Notebook: a minibinder against an MTH1187 family thiamine-binding protein

E64 is the residue to watch on this target. It is an acidic side chain on a helix, one turn before the basic K67, so a binder that lies here meets both charges almost at once. Around them the site offers N57, N60, I61 and A65 on the same helix, the small S68, S69 and G70 with I71 and the basic K72 just beyond, and a second helix carrying K21, A24, I25 and D28. The target is an MTH1187 family thiamine-binding protein from Nitrososphaerota, and the sequence shown may be one domain of it. The binder is a 92-residue helical minibinder. Every structure and every binding outcome below comes from computation; nothing here was measured.

Target sequence: MITAEISLVHVGSRSGTSMSKEIAIAFDAISGIKDLRATLTPLGTQIQSNSMVDILNAINIAHEAVKSSGIKRIISIVHIDERLDKEQNLDQKVDSVINKLK

Starting binder sequence: SLKFEEARDRMKKLAGKVEDEDAGIKDLFDSFESMTAFGLILYNQFGDELSAEEIMEIVKRVFREALESGEDDSYEIYLRAKKAVREAIEKQ

Backbone model:
Amino acid sequence: MITAEISLVHVGSRSGTSMSKEIAIAFDAISGIKDLRATLTPLGTQIQSNSMVDILNAINIAHEAVKSSGIKRIISIVHIDERLDKEQNLDQKVDSVINKLK
Amino acid sequence: SLKFEEARDRMKKLAGKVEDEDAGIKDLFDSFESMTAFGLILYNQFGDELSAEEIMEIVKRVFREALESGEDDSYEIYLRAKKAVREAIEKQ
Repeated sequence: MITAEISLVHVGSRSGTSMSKEIAIAFDAISGIKDLRATLTPLGTQIQSNSMVDILNAINIAHEAVKSSGIKRIISIVHIDERLDKEQNLDQKVDSVINKLK
Repeated sequence: SLKFEEARDRMKKLAGKVEDEDAGIKDLFDSFESMTAFGLILYNQFGDELSAEEIMEIVKRVFREALESGEDDSYEIYLRAKKAVREAIEKQ
């Protein structure tokens, strides 16, 4: 299982400082990728898949969503976690911490 | 990847043809870049069901309708285009 997070940061905007439209397009389009799960968070879009190709495709789609609004410069921050020693999804990462807090 | 870049190049060519055939469409945001991006997003999701040409014809219609109705919200235009693609697939 590969887990990742995509945070979109842009320079210049047709809608001022807000990117909510672009993030909505990106999230909807990424959520349509087969066998990929997407979760919207306050700081970005978290994704999980068994396919590195689909993770990279999600990054491509996130950039196209920003371009669709006429934005001319895109900065994104991507964190990718590929574990080879065990299967771990996004929920299990959170649960392991929550279970320690008891 | 090379497959994604090939799809982008095809969508750019199709978007250019749309602008050549309907110059007024340029009044809706940065129409070349926006049509290319919407085409590519929708092709990534529905390209097994519709050709790039069919998807760009739908994007062209949706952009024309948005221009005529005064809709300039990119998310609303995206949702209209996605709905129209789904409807075209259902009619096959």

In the starting model, the binder's helix 3 lies over E64, K67 and S68, its helix 5 covers the K21 to D28 helix, and its helix 1 reaches N60 and E64. Each trial below changes the best design so far.

Trial 1. The substitution is R to Y at position 8, on the binder's helix 1. R8 forms a salt bridge with the target's E64, though its positive charge also sits near K67. Flagging this one as probably looser than the best design so far, by prediction; R8 stays. The new Y8 only grazes E64 and K67. A likely reason is that neutral tyrosine cannot replace the charge pairing with E64.

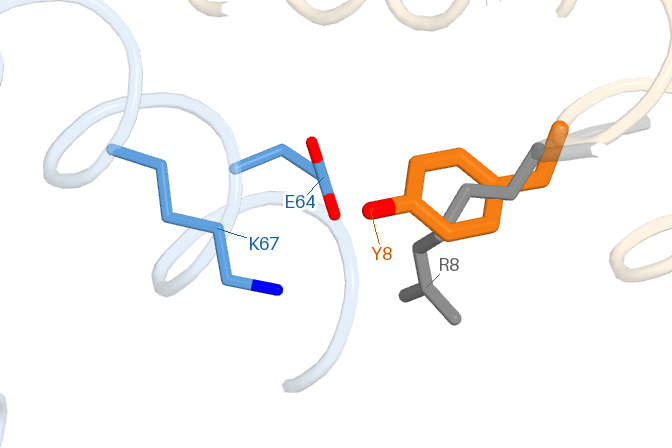
Close-up of R to Y at position 8, with the old side chain in gray, the new one in orange and the target's E64 and K67 in blue. These views use one predicted model apiece and draw its polar contacts as dashes; the text counts only contacts that most of the models share.

Trial 2. The substitution is F to L at position 38, on helix 3, where F38 rests against the target's S68. Once L38 is in place, binding is expected to increase relative to the best design so far, and the change is carried forward. L38 makes only slight contact with S68, less than F38 did, so the contacts do not explain the predicted gain.

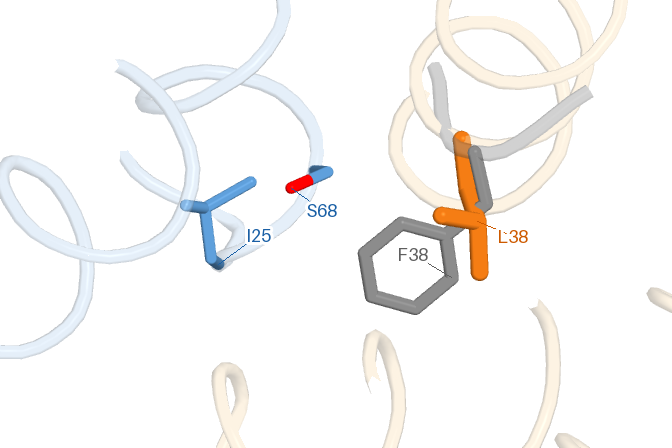
Close-up of F to L at position 38, with the target's I25 and S68 drawn.

Trial 3. Three substitutions go in together: L to H at position 40 on helix 3, and S to Q at position 74 and Y to M at position 75 on helix 5. L40 packs against the target's E64, S74 hydrogen-bonds to S69, and Y75 covers K21, A24 and I25. Predicted affinity for the triple variant goes down, and none of the three is kept. H40 gains a hydrogen bond to E64, and Q74 reaches I25, S68 and S69 with a hydrogen bond to the backbone of S68. M75, however, no longer touches K21, and the binder's N44 loses its contacts with N57 and I61. New polar contacts evidently do not make up for the losses in the model, but the trial cannot say which substitution is to blame.

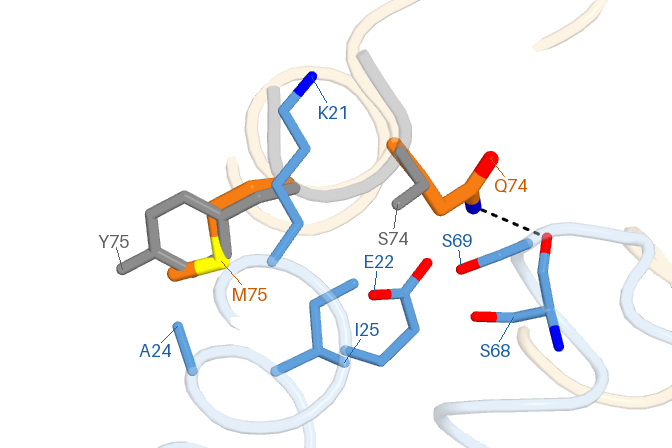
Close-up of S to Q at position 74 and Y to M at position 75, with the target's K21, E22, A24, I25, S68 and S69 drawn.

Trial 4. The substitution is Y to H at position 78, on helix 5. Y78 packs against the target's I25 and D28 and hydrogen-bonds to D28. Flagging this variant as probably looser than the best design so far, again a prediction; Y78 stays. H78 keeps the hydrogen bond and the contact with I25 but loses its packing on D28. The smaller ring probably covers less of the surface.

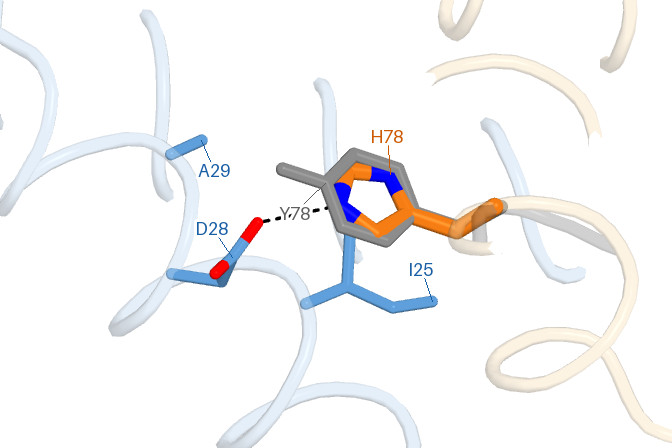
Close-up of Y to H at position 78, with the target's I25, D28 and A29 drawn.

Trial 5. The substitution is Y to L at position 75, the helix 5 residue lying over the target's K21, A24 and I25. With L75 considered, binding is expected to stay level with the best design so far, and Y75 is retained. L75 packs on the same three residues. A greasy side chain of moderate size seems to be enough for this patch, with no clear need for an aromatic ring.

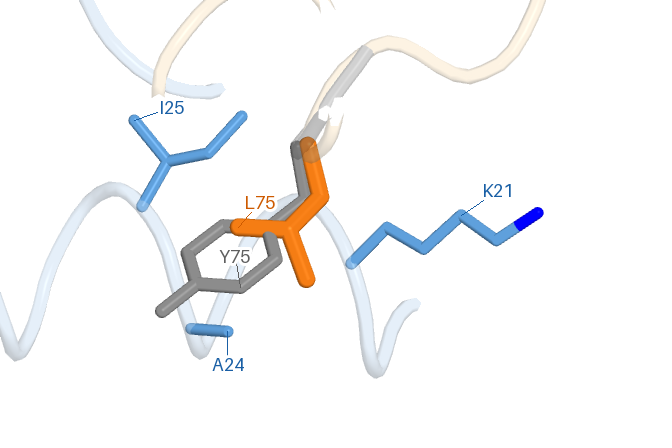
Close-up of Y to L at position 75, with the target's K21, A24 and I25 drawn.

Trial 6. The substitution is N to S at position 44, on helix 3, where N44 hydrogen-bonds to the target's N57 and packs on I61. Predicted affinity stays about the same, and N44 remains for now. S44 loses the hydrogen bond and keeps only a light touch on I61. That bond probably contributes little, perhaps because both partners are uncharged and can bond to water instead.

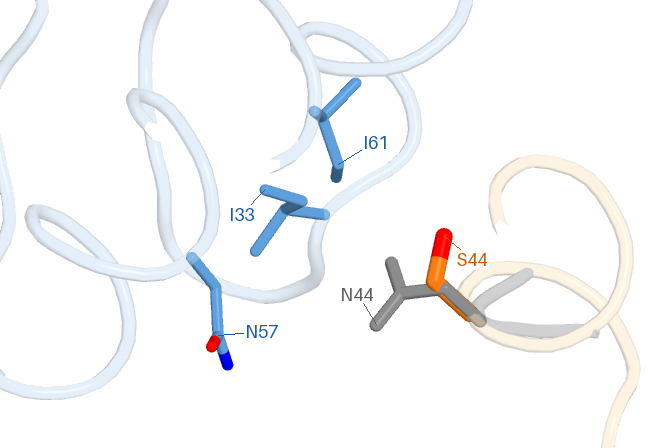
Close-up of N to S at position 44, with the target's I33, N57 and I61 drawn.

Trial 7. Three substitutions go in together: F to P at position 29 in a loop, E to Q at position 33 on helix 3, and N to S at position 44 again. F29 has no steady contact with the target, E33 lies only at the edge of K67, and N44 touches N57 and I61 as before. Flagging the triple variant as probably tighter than the best design so far, by prediction; all three changes are carried forward. Q33 now hydrogen-bonds to the backbone of K67 and I71 and to K72, and packs on K67. P29 still touches nothing steadily, and S44 only brushes I61. The neutral amide of Q33 may suit this polar stretch, but P29 could also contribute through the binder's own fold. S44 was level when tried alone, so it is the least likely source of the gain.

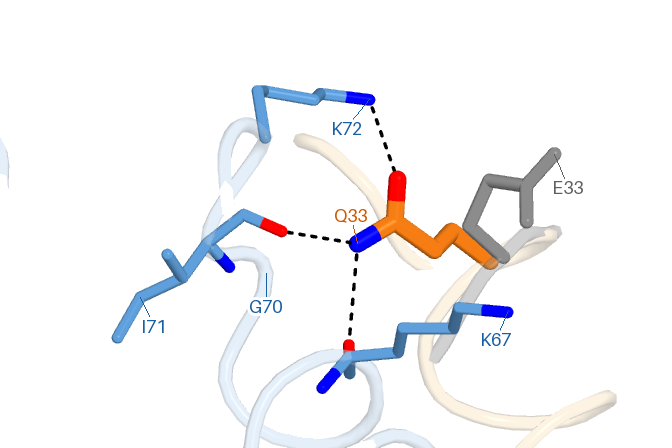
Close-up of E to Q at position 33, with the target's K67, G70, I71 and K72 drawn.

Trial 8. The substitution is S to I at position 34, on helix 3. S34 packs on the target's S68 and hydrogen-bonds to its backbone. With I34 considered, binding is expected to hold level with the best design so far, and S34 stays. I34 packs on S68 and G70, while the binder's Q33 and S44 gain contacts with G70 and I61. The added greasy contact may roughly offset the lost hydrogen bond.

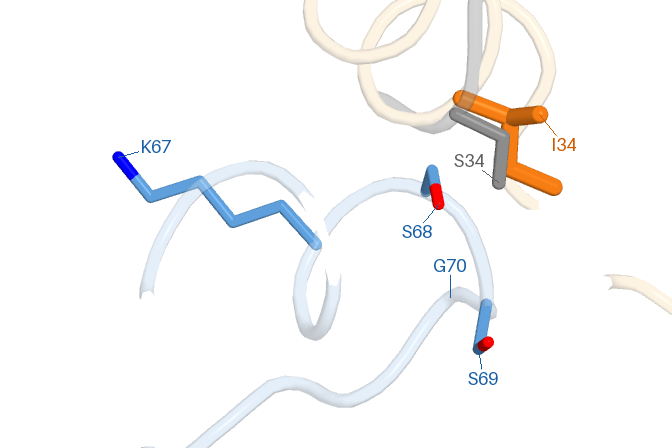
Close-up of S to I at position 34, with the target's K67, S68, S69 and G70 drawn.

Trial 9. The substitution is S to T at position 69 of the binder, on helix 4, not to be confused with the target's own S69. The binder's S69 has no steady contact with the target. Predicted affinity stays about the same, and the serine is kept. T69 makes no steady contact either, which fits a small change away from the interface.

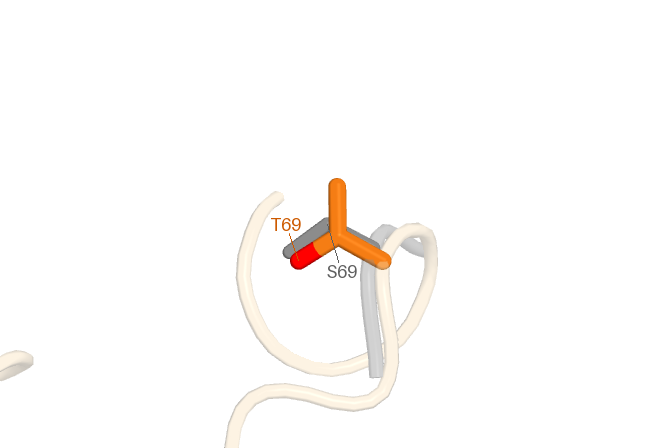
Close-up of S to T at position 69 of the binder, with no target residue close enough to be drawn.

Trial 10. The substitution is L to I at position 40, on helix 3, where L40 packs against the target's E64. Flagging it as probably indistinguishable from the best design so far, as predicted; L40 stays. I40 packs on E64 too, although the binder's Q45 loses its contact with A29. The two side chains are alike in size and greasiness, which probably explains the tie.

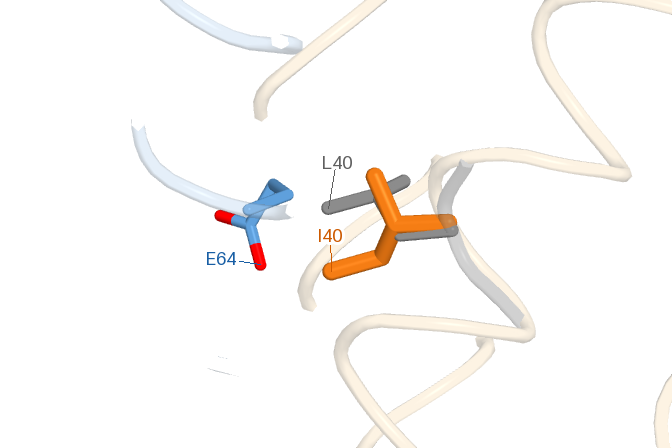
Close-up of L to I at position 40, with the target's E64 drawn.

Trial 11. Three substitutions go in together: F to E at position 4 on helix 1, I to T at position 41 on helix 3, and Y to Q at position 75 on helix 5. F4 packs on the target's N60 and E64, I41 on E64 and A65, and Y75 on K21, A24 and I25. With all three in place, binding is expected to decrease sharply relative to the best design so far, and none is kept. The model does not settle on a reliable placement, so no new contacts can be read. Three greasy contacts become polar at once, and E4 would bring a negative charge toward E64; the shares of blame stay unknown.

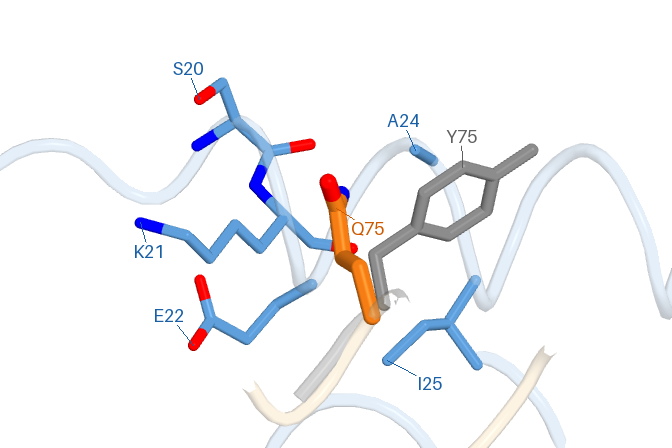
Close-up of Y to Q at position 75, the variant laid onto the earlier design's pose, with the target's S20, K21, E22, A24 and I25 drawn.

Trial 12. The substitution is Y to L at position 75 once more, now in the design that carries P29, Q33, L38 and S44. Y75 still covers the target's K21, A24 and I25. Predicted affinity again stays about the same, and Y75 is retained. L75 packs on the same three residues, so the interchange seems to hold in both backgrounds.

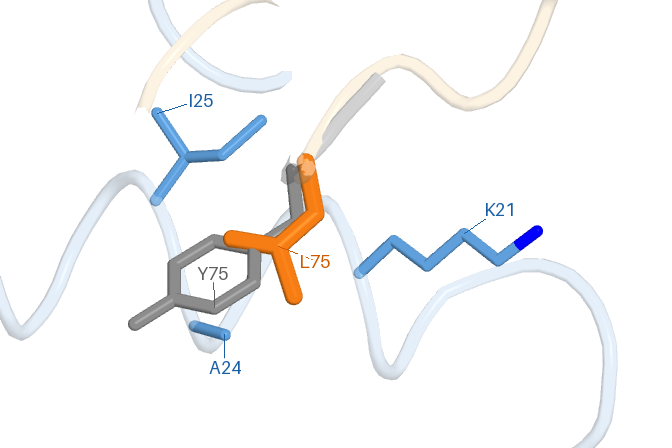
Close-up of Y to L at position 75 in the later design, with the target's K21, A24 and I25 drawn.

Trial 13. Three substitutions go in together: F to W at position 4, I to S at position 41, and Y to Q at position 78. F4 packs on the target's N60 and E64, I41 on E64 and A65, and Y78 on I25 and D28 with a hydrogen bond to D28. Flagging this variant as probably much looser than the best design so far, by prediction; all three are dropped. No dependable pose emerges, so the new contacts are unknown. S41 and Q78 both give up greasy surface, a plausible cause, but W4 cannot be cleared or blamed.

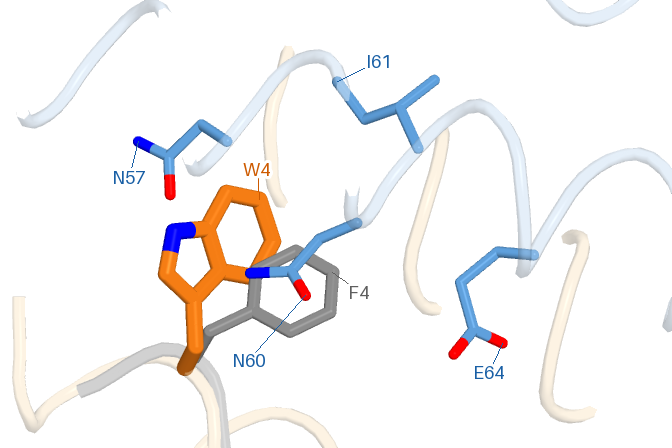
Close-up of F to W at position 4, the variant laid onto the earlier design's pose, with the target's N57, N60, I61 and E64 drawn.

Trial 14. Three substitutions go in together: D to Y at position 30 in a loop, Q to Y at position 33 on helix 3, and D to E at position 73 in another loop. D30 forms a salt bridge with the target's K72 and packs on G70, Q33 holds its hydrogen bonds to K67, I71 and K72, and D73 packs on K21. With the three combined, binding is expected to fall far below the best design so far, and none is kept. Y33 packs widely over K67, G70, I71 and K72, and E73 gains a salt bridge with K21, yet Y30 only skims R14 and S68. Losing the charge pairing with K72 may matter, though the trial does not isolate it.

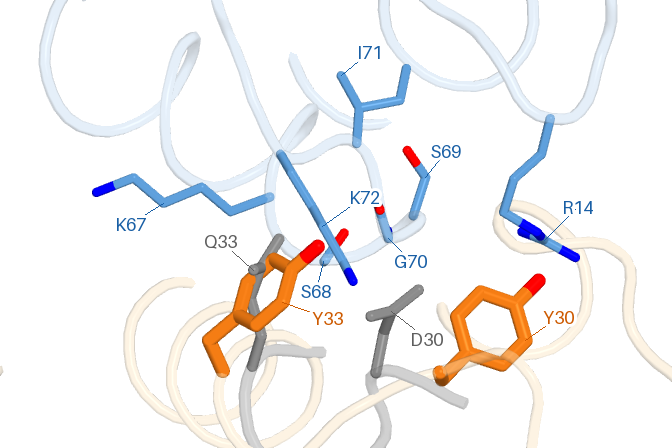
Close-up of Q to Y at position 33 and D to Y at position 30, with the target's R14, K67, S68, S69, G70, I71 and K72 drawn.

Trial 15. Three substitutions go in together: R to M at position 8, A to D at position 37 on helix 3, and Y to W at position 75. R8 pairs with the target's E64, A37 nestles against E64, K67 and S68, and Y75 covers K21, A24 and I25. Predicted affinity goes down by a large margin, and none is kept. The model again gives no trustworthy pose to read. M8 removes a positive charge near E64 while D37 adds a negative one, a likely but unproven source of trouble.

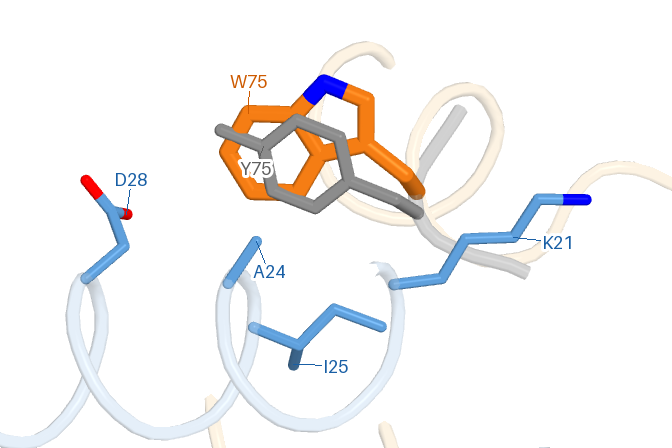
Close-up of Y to W at position 75, with the target's K21, A24, I25 and D28 drawn.

Trial 16. Three substitutions go in together: R to K at position 8, A to G at position 37, and L to P at position 40. R8 pairs with the target's E64, A37 packs on E64, K67 and S68, and L40 packs on E64. Flagging this variant as probably far looser than the best design so far, by prediction; all three are dropped. K8 sits near K67 without the salt bridge to E64, G37 only skims E64, and P40 has no steady contact. D30 and Q33 also lose contacts with K72 and K67. Proline disrupts helices, so P40 may disturb helix 3, but the three effects are not separated.

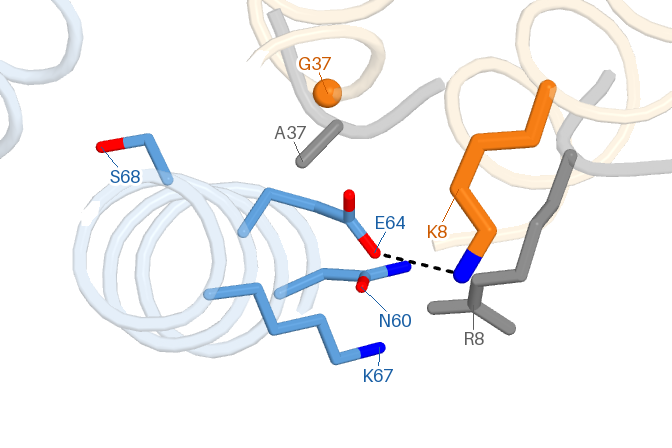
Close-up of A to G at position 37 and R to K at position 8, with the target's N60, E64, K67 and S68 drawn.

The overall best by prediction is the design from trial 7, which differs from the start by P29, Q33, L38 and S44.

Final binder sequence: SLKFEEARDRMKKLAGKVEDEDAGIKDLPDSFQSMTALGLILYSQFGDELSAEEIMEIVKRVFREALESGEDDSYEIYLRAKKAVREAIEKQ

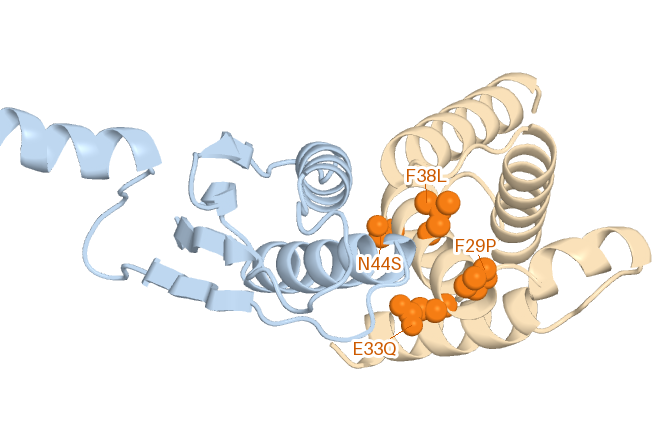
The whole final complex, with the target in pale blue, the binder in pale orange and the side chains that differ from the start as orange spheres.

What this target wants from a binder, as far as the predictions go, is charge matched to charge, with modest greasy side chains between. At position 8 they favor arginine facing E64: tyrosine alone is worse, and lysine and methionine appear only in losing combinations. At position 40 leucine and isoleucine serve equally against E64, while histidine and proline appear only in losing combinations. At position 75 tyrosine and leucine are interchangeable over K21, A24 and I25; methionine, glutamine and tryptophan are unproven, each seen only in a losing group. Position 78 favors tyrosine over histidine beside I25 and D28.

Near K67, I71 and K72, glutamine at position 33 is a promising choice, though its gain arrives together with P29. An acidic residue at position 30 makes sense opposite K72, but its value is not isolated. Leucine is favored over phenylalanine at position 38, for reasons the contacts do not show. Positions 34 and 44 tolerate the single changes tried, as does position 69, away from the interface.

F4, A37 and I41 are best left alone for now, since every change there comes in a group that fares far worse. The predictions advise against giving up the charge pairing with E64, and they suggest caution about putting polar residues in the greasy contacts or proline within helix 3. They also warn against counting contacts as proof: trial 14 gains several and is still predicted to bind far less well.